# Swapping side chains on a minibinder against a cupin domain-containing protein

Our target is a cupin domain-containing protein from Alphaproteobacteria.

Target sequence: MPKLLGWTWEADEKPLLGHPETCPMHHTGYCMSGLLVVRMVESGEETPITKGDFFEIPPGHDAYVAGNERVEMILFEGPGAHP

Starting binder: MEEEIESIEAILEEMLENLEKKKFRLIFVGDSDLSDEEKEKRKKRMKRLVKDFLKEALKSDDGAKWVKIVILDKKN

Every structure and binding effect you will see here is computed, and none is measured in a laboratory.

## Step 1: I71H

We begin with I71H, on the binder's second strand, where the isoleucine rests against the target's R70 and E72. The thing to know about I71H is that it leaves predicted binding about where it was.

Histidine keeps both neighbors. Nearby, binder D73 gains a salt bridge to target R70, while binder L72 loses target W7, perhaps an even trade. Our reference, meaning the best design so far, remains the starting binder.

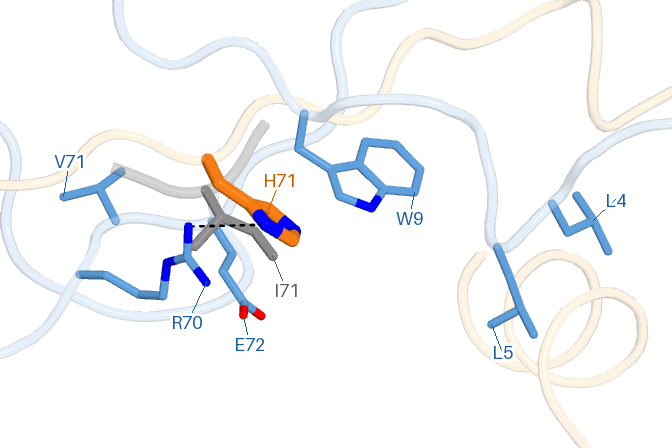
I71H near target R70, V71 and E72, with the old side chain in gray, the new one in orange and target residues in blue. Here and below, any dashes link polar atoms that lie close in one sampled model; the discussion ignores those that don't recur across predictions.

## Step 2: M15I

M15I takes us to the binder's first helix, where methionine lies against the target's aromatic Y30, F54 and F76. Once this swap is made, the modelled interaction is much the same as in the reference.

Isoleucine holds on to target Y30 and F54 and exchanges F76 for I74, while some contacts shift elsewhere. This hydrophobic patch seems to accept either a flexible or a branched side chain. We keep the methionine.

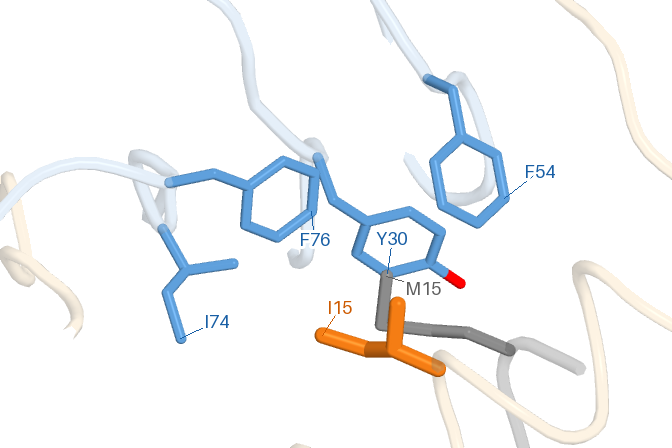
M15I among target Y30, F54, I74 and F76.

## Step 3: I71W

With I71W, we put a much larger side chain in place of the isoleucine that touches target R70 and E72. The computed verdict is neutral for binding.

Tryptophan meets the same pair, and binder D73 again bridges to target R70. Binder L72 trades target V65 and V71 for M73. With histidine and tryptophan both tolerated, position 71 looks undemanding about shape. The reference stands.

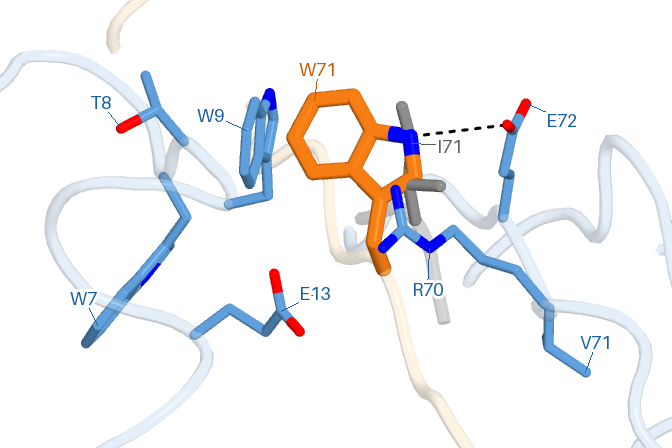
I71W with target W7, W9, R70 and E72.

## Step 4: V67Y

Earlier in the same strand, V67Y replaces a valine that leans on target I74. What you should know about this swap is that it makes little predicted difference.

Tyrosine still touches target I74. Binder K68 and I69 gain packing against target L75 and M32, respectively, but binder W66 loses its backbone hydrogen bond to target G78. These shifts may cancel, and we stay with valine.

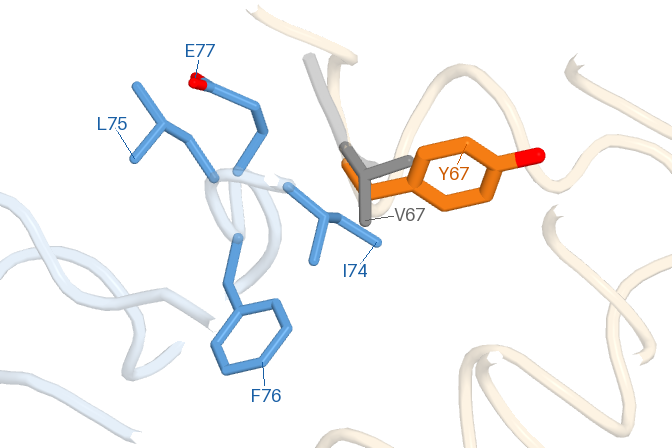
V67Y beside target I74, L75, F76 and E77.

## Step 5: L72F

Now consider L72F. This second-strand leucine nestles against target W7, V65 and V71, and its backbone hydrogen-bonds to V71. With the swap in place, predicted binding holds at about the reference level.

The backbone bond survives, while the ring finds different partners, target W9 and L36. One set of hydrophobic contacts apparently substitutes for another, and the leucine stays.

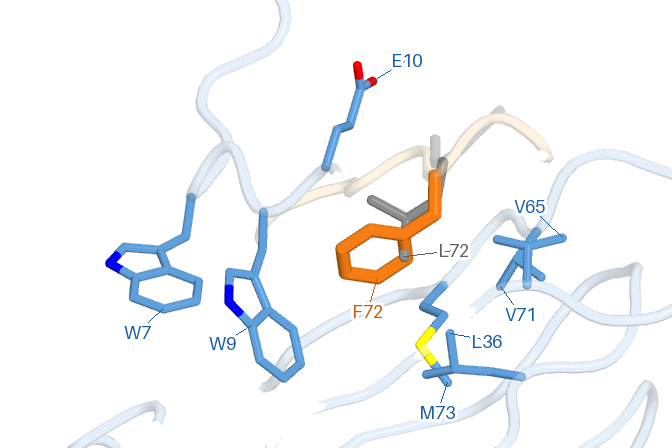
L72F with target W7, W9, L36, V65 and V71.

## Step 6: I69F

I69F changes a second-strand isoleucine that only grazes target M32, M73 and I74. For this variant, the prediction is neutral.

Phenylalanine does settle against target M32 and I74, as a larger hydrophobic side chain might. So closer contact need not mean a better design, and we do not carry it forward.

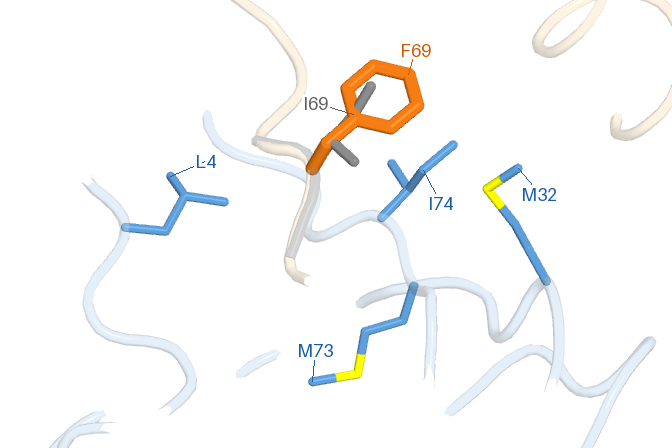
I69F near target M32, M73 and I74.

## Step 7: I69H

I69H puts a more polar ring at that same lightly engaged position beside target M32, M73 and I74. The point about this swap is that it leaves the modelled interaction essentially alone.

Histidine rests on target I74, binder V67 picks up target F76, and binder L72 picks up target M73. Since neither ring changes the outcome, this side chain probably contributes little. We still have our original reference.

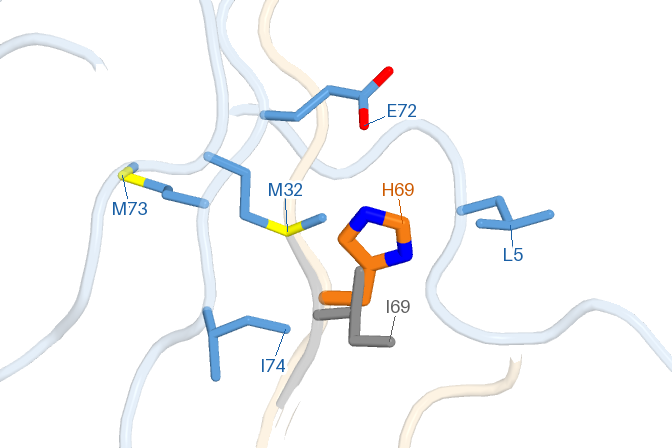
I69H near target M32, E72, M73 and I74.

## Step 8: M46L

We move to the binder's second helix for M46L, where methionine touches target T28. Once the swap is made, the predicted interaction is strengthened.

Leucine lies against target F55 and E56 instead, and one helical turn away, binder L49 gains target A81 and H82. There are losses too: binder L26 eases off target F54, and binder V29 off target P58. Plausibly the shorter, branched leucine seats the helix better against the target. M46L becomes our reference.

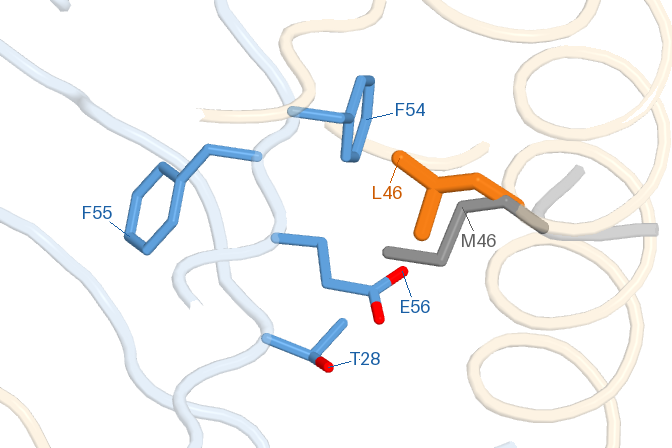
M46L with target T28, F54, F55 and E56.

## Step 9: D73E

D73E lengthens an acidic residue in the binder's tail, where aspartate forms a salt bridge with target K3 and touches target R70. Against the new reference, the computed verdict is neutral.

Glutamate loses the bridge and merely brushes target V65 and R70. Binder K74 takes up target V65, while binder L72 loses its packing on V65 and V71. The salt bridge seems dispensable, though we keep the aspartate.

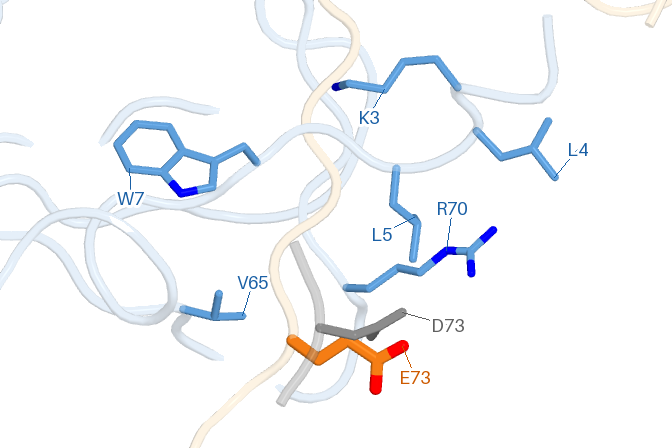
D73E with target K3, V65 and R70.

## Step 10: D73Q

What about D73Q, which removes the charge from that same partner of target K3 and R70? The thing to know is that predicted binding hardly moves.

Like glutamate, glutamine only skims target V65 and R70. Binder K74 again reaches target V65, and binder L72 lets go of target W7 and V65. This suggests that negative charge here matters little. The reference is unchanged.

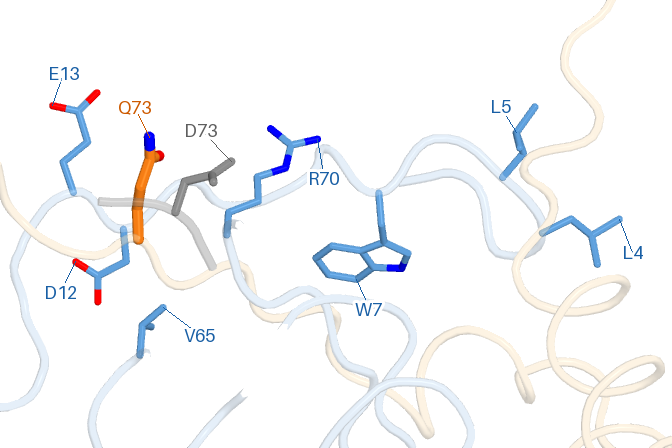
D73Q with target W7, V65 and R70.

## Step 11: I69F

We return to I69F, now with M46L present. The isoleucine still makes only glancing contact with target M32, M73 and I74. Once phenylalanine goes in, the modelled interaction stays on a par with the reference.

This time the ring reaches target W7, W9, M32, E72 and I74, and binder R45 gains a salt bridge to target E56. But binder I11 loses target I74, and binder L72 loses target W7 and V65. The ring may largely be taking over surface that its neighbors already covered. We leave it out.

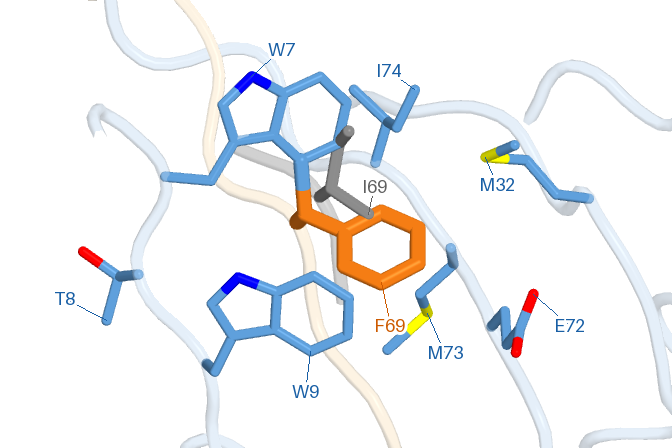
I69F among target W7, W9, M32, E72 and I74.

## Step 12: F53H

F53H sits on the second helix, where phenylalanine lies against target F76, G78 and A81. The prediction for this variant comes back neutral.

Histidine keeps target F76 and A81 and hydrogen-bonds to the backbone of E77 and P79. Meanwhile, among other shifts, binder W66 loses its hold on target G78. The new polar contacts may only repay what is lost, and phenylalanine stays.

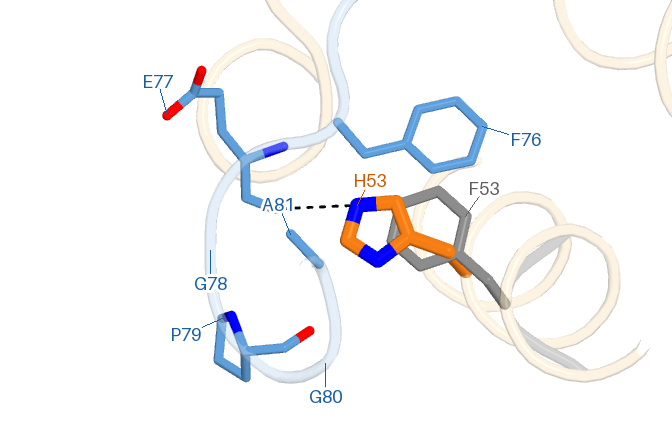
F53H beside the target stretch from F76 to A81.

## Step 13: L54I

Next door, L54I alters a binder leucine with no consistent target contact. The message on this swap is that expected binding stays about the same.

Isoleucine just brushes target F54. A conservative change at the margin of the interface probably has little to act on, and the reference holds.

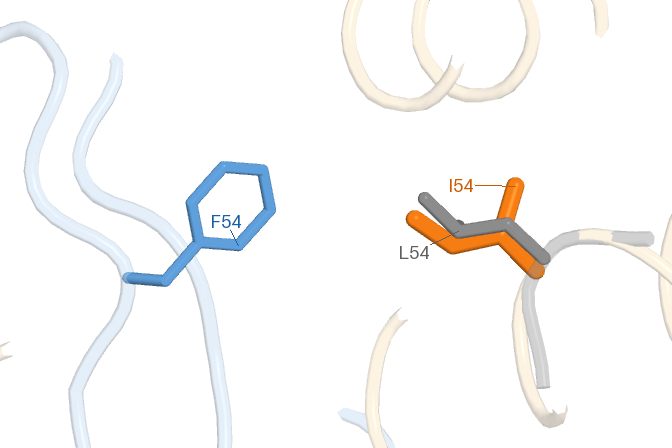
L54I near target F54.

## Step 14: K74A

Back in the tail, K74A trims a lysine that touches target G6. Once it is made, the interaction with the target is predicted to be stronger.

Alanine sits against target N68 and E69. In this design the surrounding tail also follows the target's N-terminal segment: binder D73 and N76 make backbone hydrogen bonds to target W7 and K3, respectively, and binder K75 touches target L4 and L5. A small side chain may let the tail lie closer than a long, charged one does. Our reference is now M46L+K74A.

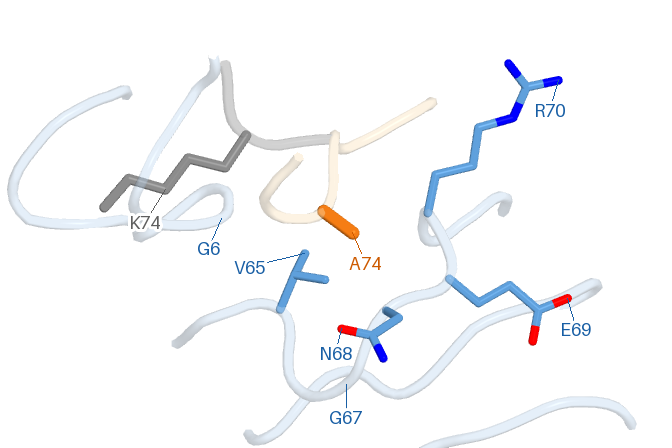
K74A, with the old binder laid onto the new pose, near target G6, N68 and E69.

## Step 15: I27L

I27L is on the binder's first strand. The isoleucine contacts target D53 and F55, while its backbone pairs with target F54 and E56. The computed verdict on this change is neutral for binding.

Leucine preserves all of that and adds target I49, and binder L26 regains target F54. The backbone pairing probably matters more than where this hydrophobic side chain branches. We retain isoleucine.

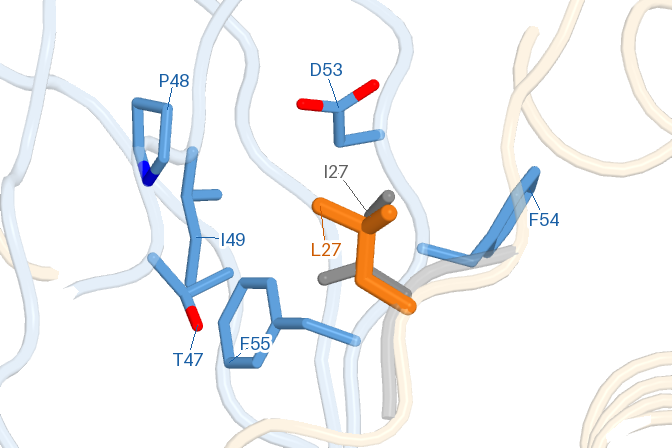
I27L with target I49, D53, F54 and F55.

## Step 16: D73E

We revisit D73E on the current reference, where the aspartate's backbone hydrogen-bonds to target W7. What to know here is that the swap again leaves predicted binding alone.

Glutamate keeps that bond and adds a contact with target K3. Either residue can supply a backbone bond, which may explain the indifference. The reference stays as it is.

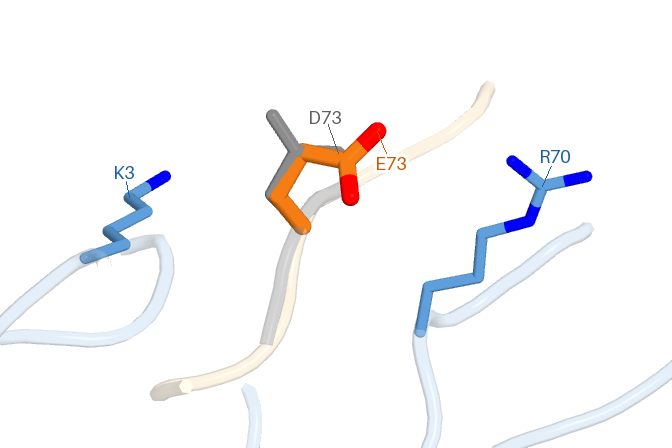
D73E with target K3 and R70.

## Step 17: W66D

W66D lies in the loop leading into the binder's second strand. Tryptophan rests on target G78 and P79, and its backbone hydrogen-bonds to target E77 and G78. Once this swap is made, the predicted interaction is severely undermined.

Aspartate loses those contacts and only skirts target L75, F76 and E77. Distant contacts go too: binder L19 with target F54, and the backbone bonds from binder R25 to target G52 and binder S32 to target E45. The large ring likely steadies this end of the strand, and a negative charge near target E77 may add repulsion. We keep tryptophan.

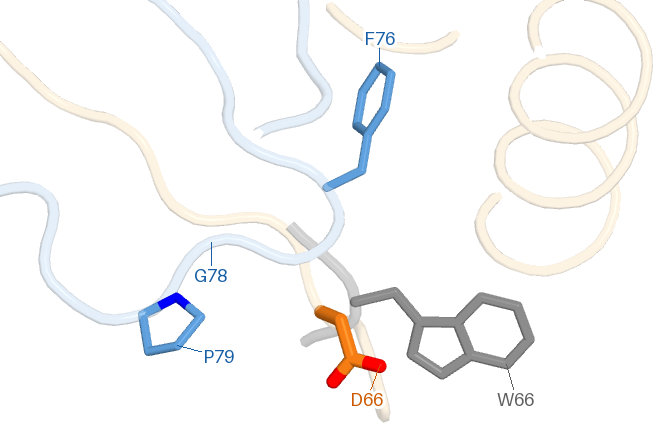
W66D beside target F76, G78 and P79.

## Step 18: L26S

L26S puts a small polar residue on the first strand, where leucine makes only slight contact with target F54. The predicted verdict is destabilizing for binding.

Serine grazes target F54 just as leucine did, so direct contact does not explain the result. Elsewhere, binder R25 and S32 lose their backbone bonds to target G52 and E45, and binder L46 loses target F55. The leucine may support the binder's own fold and so position its neighbors. The swap is dropped.

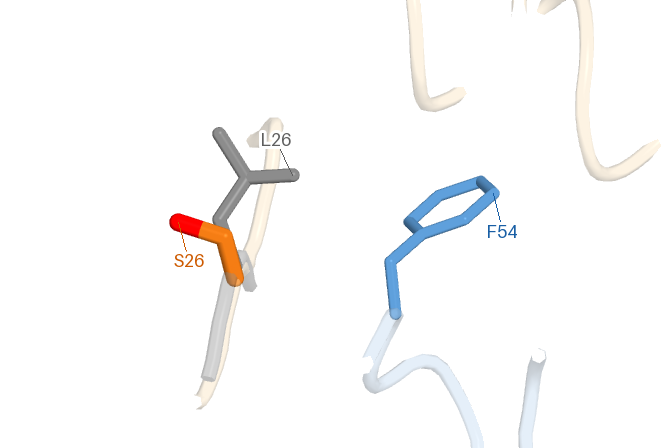
L26S near target F54.

## The final design: M46L+K74A

Our best design carries M46L+K74A. It is predicted to bind far better than the starting binder, and its interface is modelled with confidence.

Final binder: MEEEIESIEAILEEMLENLEKKKFRLIFVGDSDLSDEEKEKRKKRLKRLVKDFLKEALKSDDGAKWVKIVILDAKN

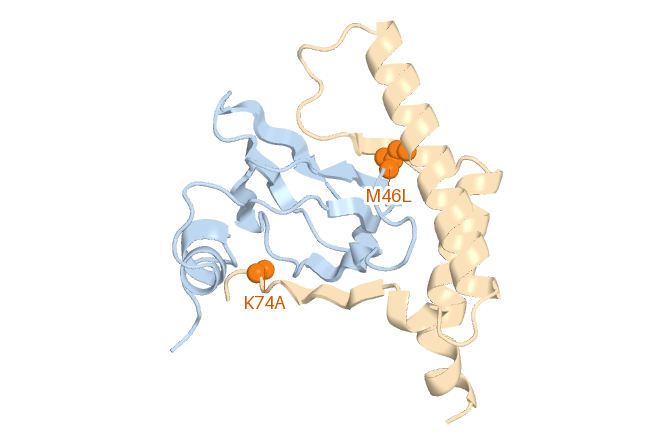
The whole final complex, with the target in pale blue, the binder in pale orange and the side chains of M46L+K74A as orange spheres.

So what does this target want? The predictions favor a binder that pairs its backbone with two target strands. Binder R25, I27 and V29 run along target G52 to E56, while binder W66, K68, V70 and L72 follow target V71 to G78. Hydrophobic side chains at binder I11, M15, L19, F24, V50 and F53 cover the patch formed by target Y30, M32, F54, I74 and F76.

Among the side chains tried, the predictions favor leucine at binder position 46, a small alanine at 74, a bulky tryptophan at 66 and a hydrophobic leucine at 26. They tolerate the alternatives tried at 15, 27, 53, 54, 67, 69, 71, 72 and 73, where larger rings or extra contacts bring no clear gain. What they advise against is putting a small polar or charged residue in place of either apparent hydrophobic support: serine for binder L26 and, above all, aspartate for binder W66.